# Substitutions in a nanobody against a CinA C-terminal domain-containing protein

The starting nanobody sits across the strands and neighboring helices of its target, a CinA C-terminal domain-containing protein. CDR3 pairs with a strand, backbone to backbone, CDR2 meets that strand farther along, and CDR1 rests against a helix and the chain's tail.

Target sequence: MKKLERLIGKSLREQGLKLALAESCTGGLLSSMITDVAGSSDYFLGSVVAYDNGVKQTELGVKATTLKKYGAVSKETVLEMARGVRKRLQADISAAITGIAGPGGGSHEKPVGLVFIAVSKGRTTEVQRFVFKGGRKSIKKQSAEAALSMLAEALGIKS

Starting nanobody: EVQLVESGGGLVQPGGSLRLSCAASGFFFEYSIMSWVRQAPGKGLEWVATISAQSSKTDYVDSVKGRFTISRDNAKKSLYLQMNSLRAEDTAVYYCAKTRIIDDDRPEYYRGQGTLVTVSS

Predicted structure:
Amino acid sequence: MKKLERLIGKSLREQGLKLALAESCTGGLLSSMITDVAGSSDYFLGSVVAYDNGVKQTELGVKATTLKKYGAVSKETVLEMARGVRKRLQADISAAITGIAGPGGGSHEKPVGLVFIAVSKGRTTEVQRFVFKGGRKSIKKQSAEAALSMLAEALGIKS
Amino acid sequence: EVQLVESGGGLVQPGGSLRLSCAASGFFFEYSIMSWVRQAPGKGLEWVATISAQSSKTDYVDSVKGRFTISRDNAKKSLYLQMNSLRAEDTAVYYCAKTRIIDDDRPEYYRGQGTLVTVSS
Repeated sequence: MKKLERLIGKSLREQGLKLALAESCTGGLLSSMITDVAGSSDYFLGSVVAYDNGVKQTELGVKATTLKKYGAVSKETVLEMARGVRKRLQADISAAITGIAGPGGGSHEKPVGLVFIAVSKGRTTEVQRFVFKGGRKSIKKQSAEAALSMLAEALGIKS
Repeated sequence: EVQLVESGGGLVQPGGSLRLSCAASGFFFEYSIMSWVRQAPGKGLEWVATISAQSSKTDYVDSVKGRFTISRDNAKKSLYLQMNSLRAEDTAVYYCAKTRIIDDDRPEYYRGQGTLVTVSS
């Protein structure tokens, strides 16, 4: 059980905040890491694993025009995923992940390991672009860990 | 709390070079976008350069392209700016900044105390 997941849970509980997650390439890994903390039901509302573009649209409200213009792996899509899950589950804070875990699915413009992560809290949504190295499972793990670090910083947790 | 300590500034002649360093602590440096911003005497803050968390993307203000190079060492939690072919117009206090990209690509900077670079004959 990682120290950061416990600190996030403690902080959410102390601040009275509810968390929701939107995952794509990580397949539920971030949600699993959050729920590894006993008592996480106190602050974790749930998640949407929006693997298909249709699910991103219907369950998270990602615009069809955003997906057409920028694709599923983009800063624009992940921003809408984070805002969408927060609204759908009525959460105070959300994180969203979309990316290319590989081994296939990459291009010159969007290489394997390209991952966008967003955290939405209050009136703002932070978005960050990463290019992780390694195999499929390693990219998924690094994506979930980066999302945890962004959540922690949004909650005011020190490194 | 975020701690950013810049160093390497000083007085240099036009055409000279300097290498700025920034030691970072108190945040997840390896997952953070980092920037250099500067403030010339009597002027506002000007963005100079940005580097992604994994060094996969760098970007520069047009006036420094080809002369300045931003880099980072995540193991040492350090950010660097190599400044070559310096001009009088580069005279400024240079700040290392932890950078968040908010909403519609608006940067938000958390900066250190700065280091003074003076380019003068």

Residues are numbered sequentially along each chain, not by an antibody scheme. All structures and binding outcomes here come from prediction rather than experiment. Each round is compared with the current lead, initially the starting design.

## Round 1: F28R+D103T

F28R+D103T is predicted to lower affinity sharply. In the lead, binder F28 lies against target L4, S149, A152, E153 and S159, while binder D103 forms a salt bridge with target R83 and hydrogen bonds with the T125 backbone. The variant has no reliable pose. Putting charge in the aromatic site or removing R83's partner could each be responsible.

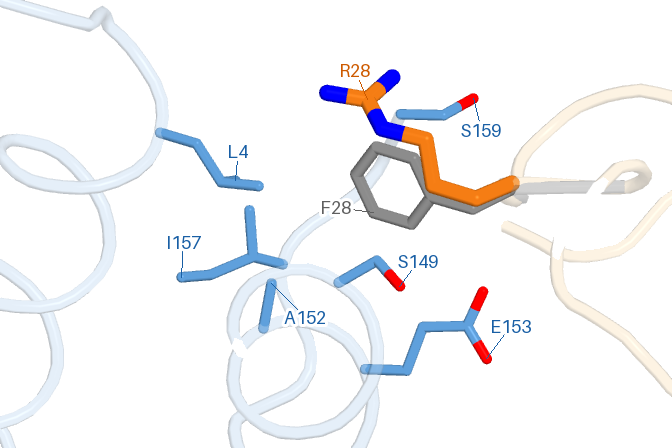
F28R overlaid on the earlier pose near target L4, A152 and E153, with the old side chain gray, the new one orange and target residues blue. In every panel, a dashed line is a polar contact in that particular model; the text goes by what most predictions agree on, which may be fewer bonds.

## Round 2: F28L

The F28L variant is expected to lose much of its affinity. Leucine keeps this CDR1 position hydrophobic, yet no convincing complex emerges. The patch around target L4 and A152 probably needs the reach and flat face of a ring.

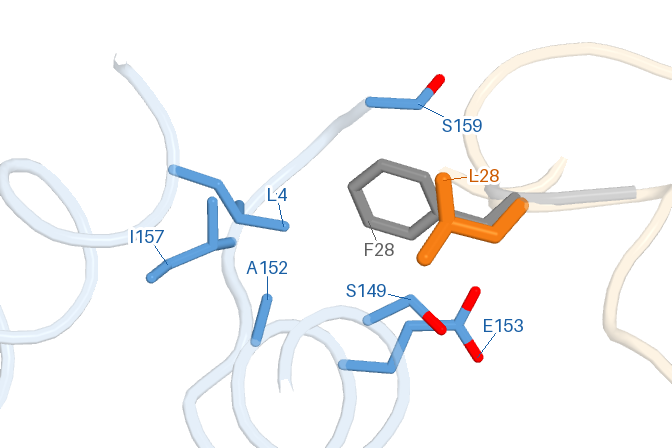
F28L placed on the earlier pose, beside target L4, S149, A152 and E153.

## Round 3: K98V

Think of K98V as a major downgrade to predicted binding. Binder K98, at the base of CDR3, pairs with target E153. Valine is short and uncharged, and the variant cannot be placed with confidence, suggesting that this salt bridge anchors the loop to the helix.

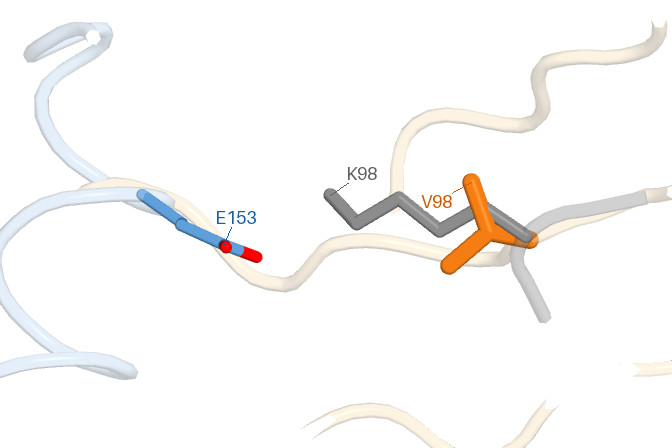
K98V overlaid on the earlier pose, with target E153.

## Round 4: F28Y

For F28Y, the computed consequence for complex formation is a loss. Tyrosine keeps the ring and costs less than leucine, but its pose is also uncertain. The added hydroxyl may fit poorly where phenylalanine meets target L4 and A152.

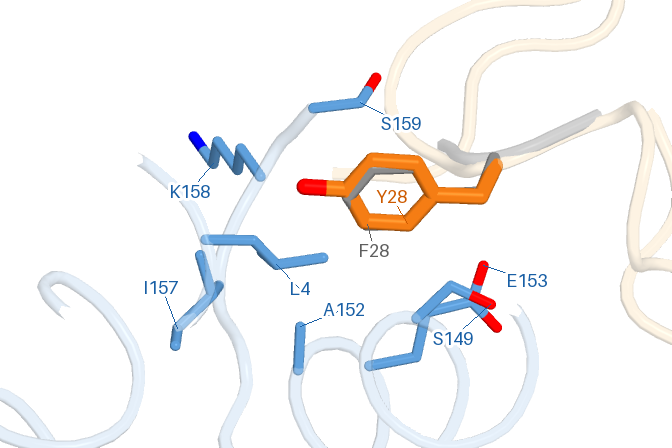
F28Y among target L4, A152, E153 and K158.

## Round 5: I33L+S56D

With I33L+S56D, modelled engagement with the target intensifies greatly. In CDR2, S56 hydrogen-bonds to target R129; aspartate makes that a salt bridge while staying against target V131. Binder L33 only grazes target Q128, where isoleucine packs. Elsewhere, binder Q54 gains contact with target F130 and a hydrogen bond to the V131 backbone, while binder D105 loses its packing against target K75.

The new charge pair is a plausible cause, although neither substitution is tested alone. Both carry forward into the current lead.

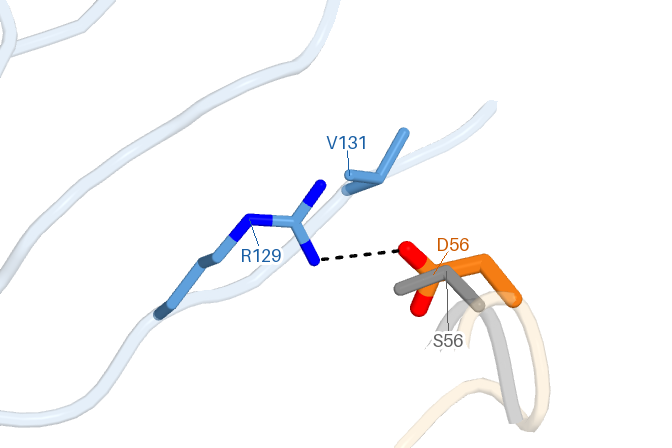
S56D beside target R129 and V131.

## Round 6: D56L

D56L is classed as strongly affinity-lowering in the prediction. Leucine touches target V131 and K133 but gives up the salt bridge to R129, and binder Q54 loses its recently gained contacts. New ones, including binder K57 against target R129, do not compensate. Charge appears to matter more here than hydrophobic bulk.

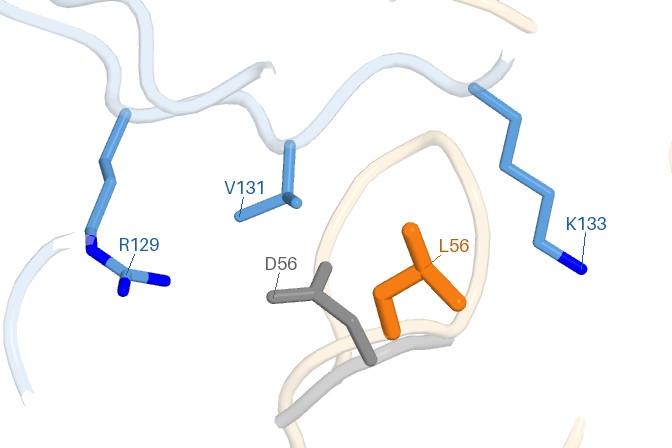
D56L with target R129, V131 and K133.

## Round 7: Y31A+R100Y

The Y31A+R100Y variant is expected to bind far more weakly. Alanine removes the binder ring covering target F130, A146 and S149, while tyrosine cannot replace binder R100's salt bridge to target E126. No dependable pose remains, and either loss could explain it.

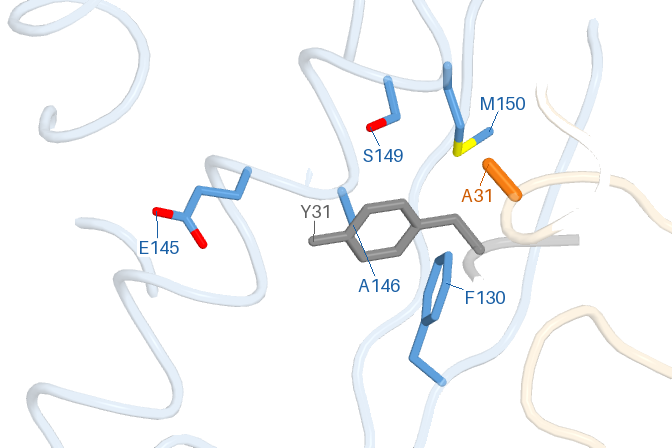
Y31A facing target F130, A146 and S149.

## Round 8: L33V+I102E

Read L33V+I102E as a large step down in predicted binding. Binder I102 rests on target T124 and E126, so glutamate there may be repelled by E126. Valine also shortens a binder side chain that scarcely reaches target Q128. Without a trustworthy pose, both explanations are tentative.

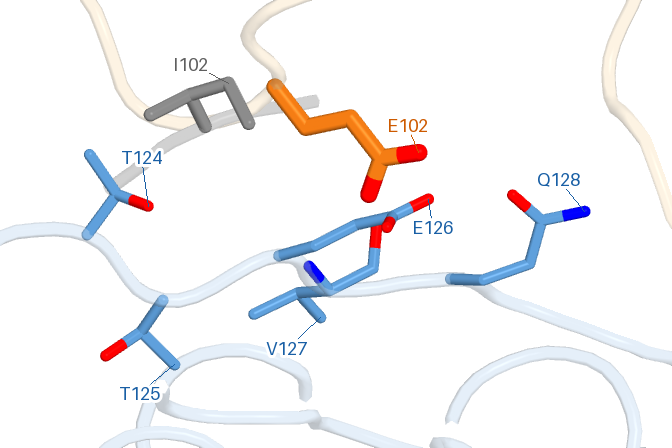
I102E superimposed on the earlier pose, along target T124 through Q128.

## Round 9: Y31F+P107I

The computed effect of Y31F+P107I on complex formation is a gain. Binder F31 keeps the backbone hydrogen bond to target Q128 and the packing against F130, A146 and S149, and adds E145. Dropping the hydroxyl may let the ring settle more snugly. Binder position 107 makes no lasting target contact either way, though replacing proline could alter CDR3's shape. Both substitutions join the current lead.

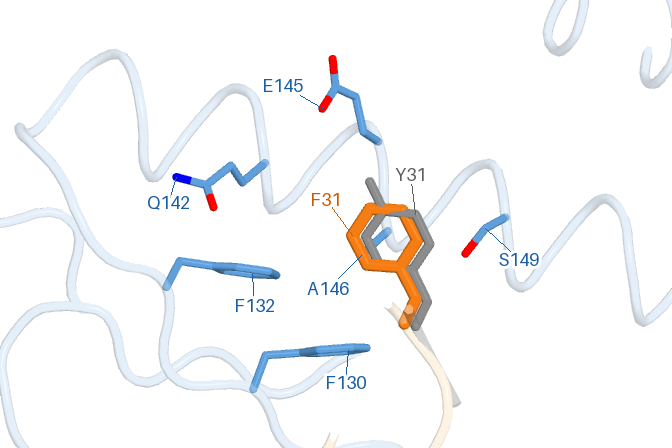
Y31F among target F130, F132, E145 and A146.

## Round 10: L33D

With L33D, predicted engagement fades markedly. Aspartate turns a glancing contact with target Q128 into a hydrogen bond, while binder F31 loses touch with target E145. The new bond probably cannot repay the cost of stripping water from a charged group.

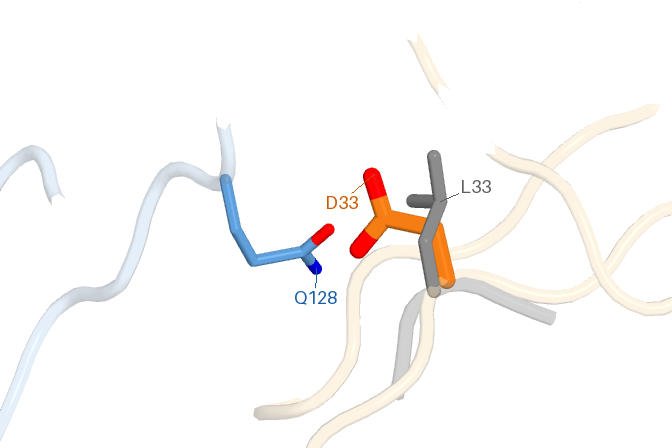
L33D next to target Q128.

## Round 11: L33I+R100K

L33I+R100K comes out as affinity-lowering in the model. Binder I33 brushes target Q128 as leucine does, and binder K100 retains both packing and the salt bridge with target E126. These contacts do not explain the decline.

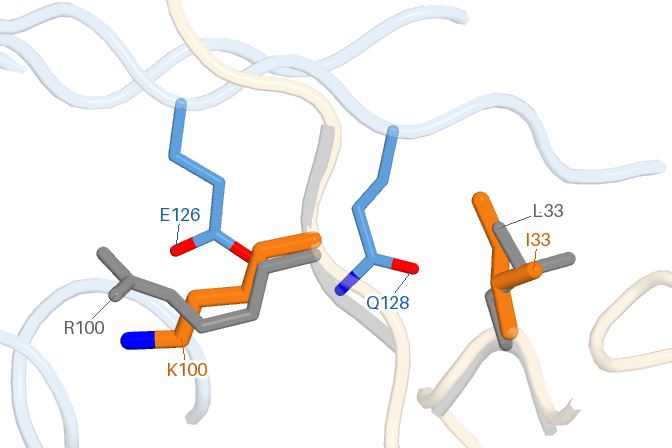
R100K and L33I with target E126 and Q128.

## Round 12: G26Y+D104P

The G26Y+D104P variant is predicted to lose substantial affinity. The nanobody adopts a different pose: its residue 26 moves from beside target S159 to skim T124, T125 and E126, and its residue 104 loses a faint contact with target L79. Removing glycine and adding proline both restrict the backbone, so either could distort a loop.

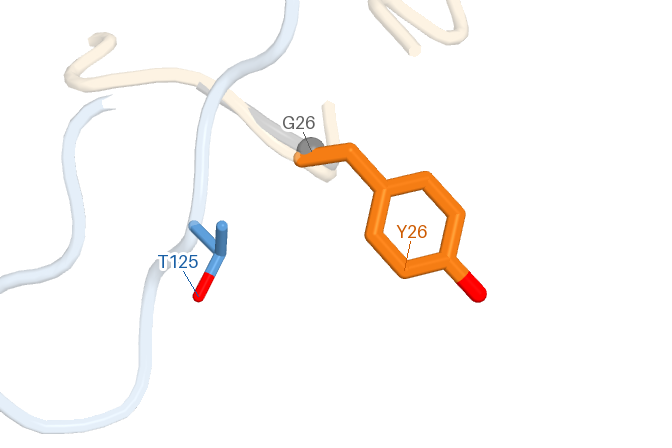
G26Y near target T125, with the old binder overlaid on the new pose.

## Round 13: S32T+Q54Y

Consider S32T+Q54Y a steep downgrade to modelled binding. Binder Y54 still meets target F132 but lacks glutamine's packing and hydrogen bond with V131. Binder T32, like serine, hardly reaches target Q128 and E153, and binder F31 loses target E145. The missing V131 contacts may matter, but threonine could contribute too.

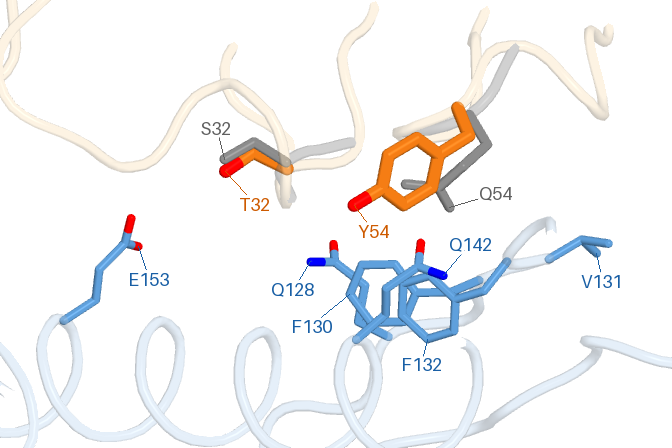
Q54Y and S32T with target Q128, V131, F132 and E153.

## Round 14: F27L

For F27L, the predicted result is a gain in complex formation. Either residue hydrogen-bonds to target S159 through its backbone, so the benefit looks indirect. Binder V2 now rests on target K158 and binder G26 bonds backbone to backbone with S159, although binder F28 loses its hydrogen bond to target E153. The smaller side chain may let CDR1 fit the tail more closely. L27 enters the current lead.

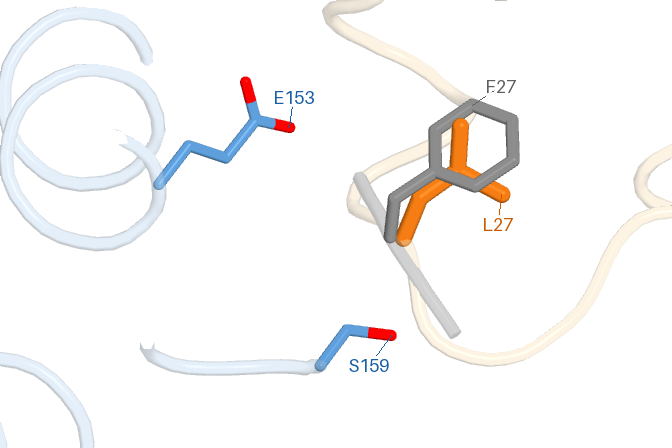
F27L near target E153 and S159.

## Round 15: L27F+I102L

With L27F+I102L, computed engagement falls steeply. Restoring binder F27 comes with loss of the new tail contacts and return of the hydrogen bond to target E153. Binder L102 keeps target E126 but loses T124. Isoleucine's branching may suit this strand better, though the reversion probably shares the blame.

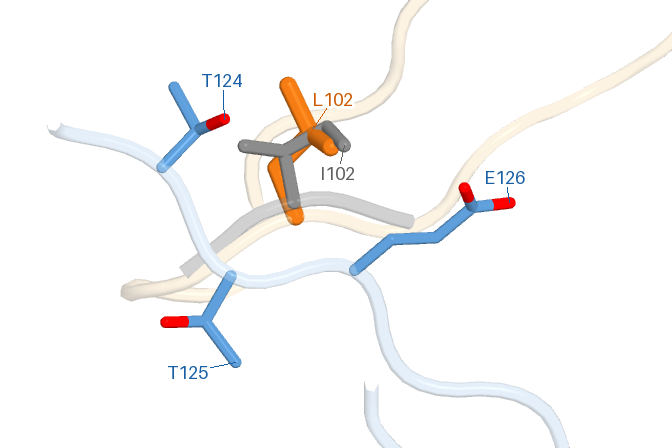
I102L against target T124, T125 and E126.

## Round 16: L27S+K98F

L27S+K98F is predicted to be severely affinity-lowering. No credible pose is found. Phenylalanine at binder position 98 removes the charge partner of target E153, as valine does, while serine at binder position 27 may deprive CDR1 of hydrophobic support.

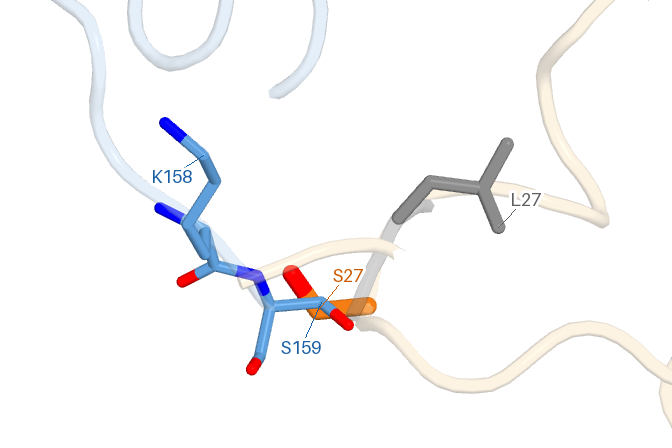
L27S set onto the earlier pose, near target K158 and S159.

## Round 17: S32Y+L33H

The S32Y+L33H variant is expected to give up a great deal of affinity. Binder S32 and L33 both lightly touch target Q128, with S32 also near E153. Rings here may crowd the interface or disturb CDR1, but the pose is too uncertain to tell.

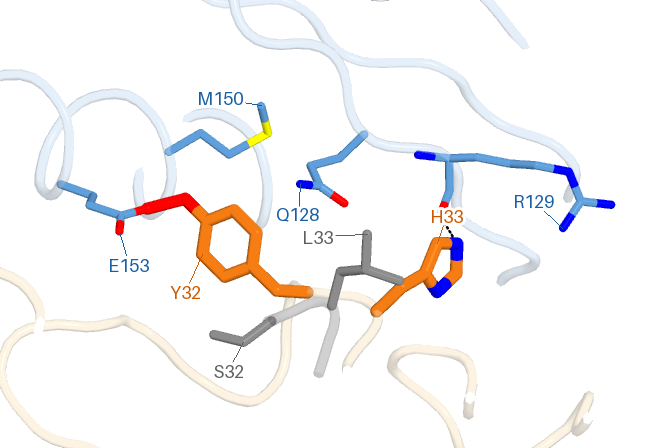
S32Y and L33H with target Q128, R129, M150 and E153.

## What this target wants from a binder

The best design overall is the round 14 lead, F27L+Y31F+I33L+S56D+P107I. It has a confidently modelled interface and is predicted to bind far better than the start.

Final sequence: EVQLVESGGGLVQPGGSLRLSCAASGLFFEFSLMSWVRQAPGKGLEWVATISAQSDKTDYVDSVKGRFTISRDNAKKSLYLQMNSLRAEDTAVYYCAKTRIIDDDRIEYYRGQGTLVTVSS

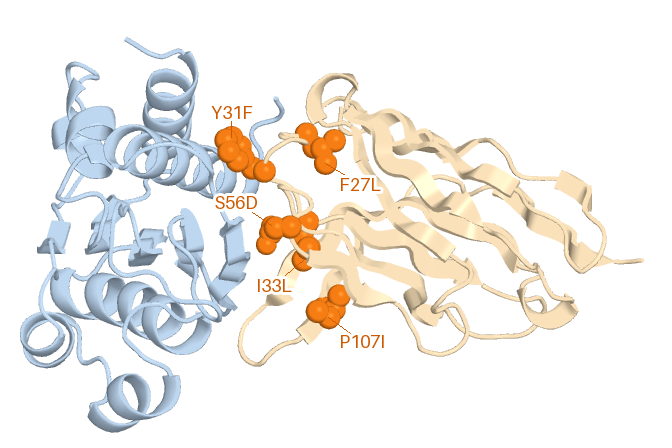
The final complex, with the target pale blue, the binder pale orange and side chains that differ from the start as orange spheres.

The predictions favor a CDR3 whose I101 and D103 backbones pair with target V127 and T125, with isoleucine between them at 102. They also favor complementary charges: binder K98 and R100 opposite target E153 and E126, and binder D56, D103 and D105 opposite target R129, R83 and K75. Single substitutions support K98 and D56 most directly.

In CDR1, they favor phenylalanine against the helix at 28, and leucine at 27 near the tail. Binder F31, L33 and I107 belong to the best combination, but each arrives with a partner. Glutamine at binder position 54 appears to suit target V131 and F132.

The predictions argue against removing those charge pairs, shrinking or hydroxylating binder F28, and placing aspartate at binder position 33. Paired substitutions also caution against rings at binder positions 32 and 33, and against restricting the backbone at 26 and 104.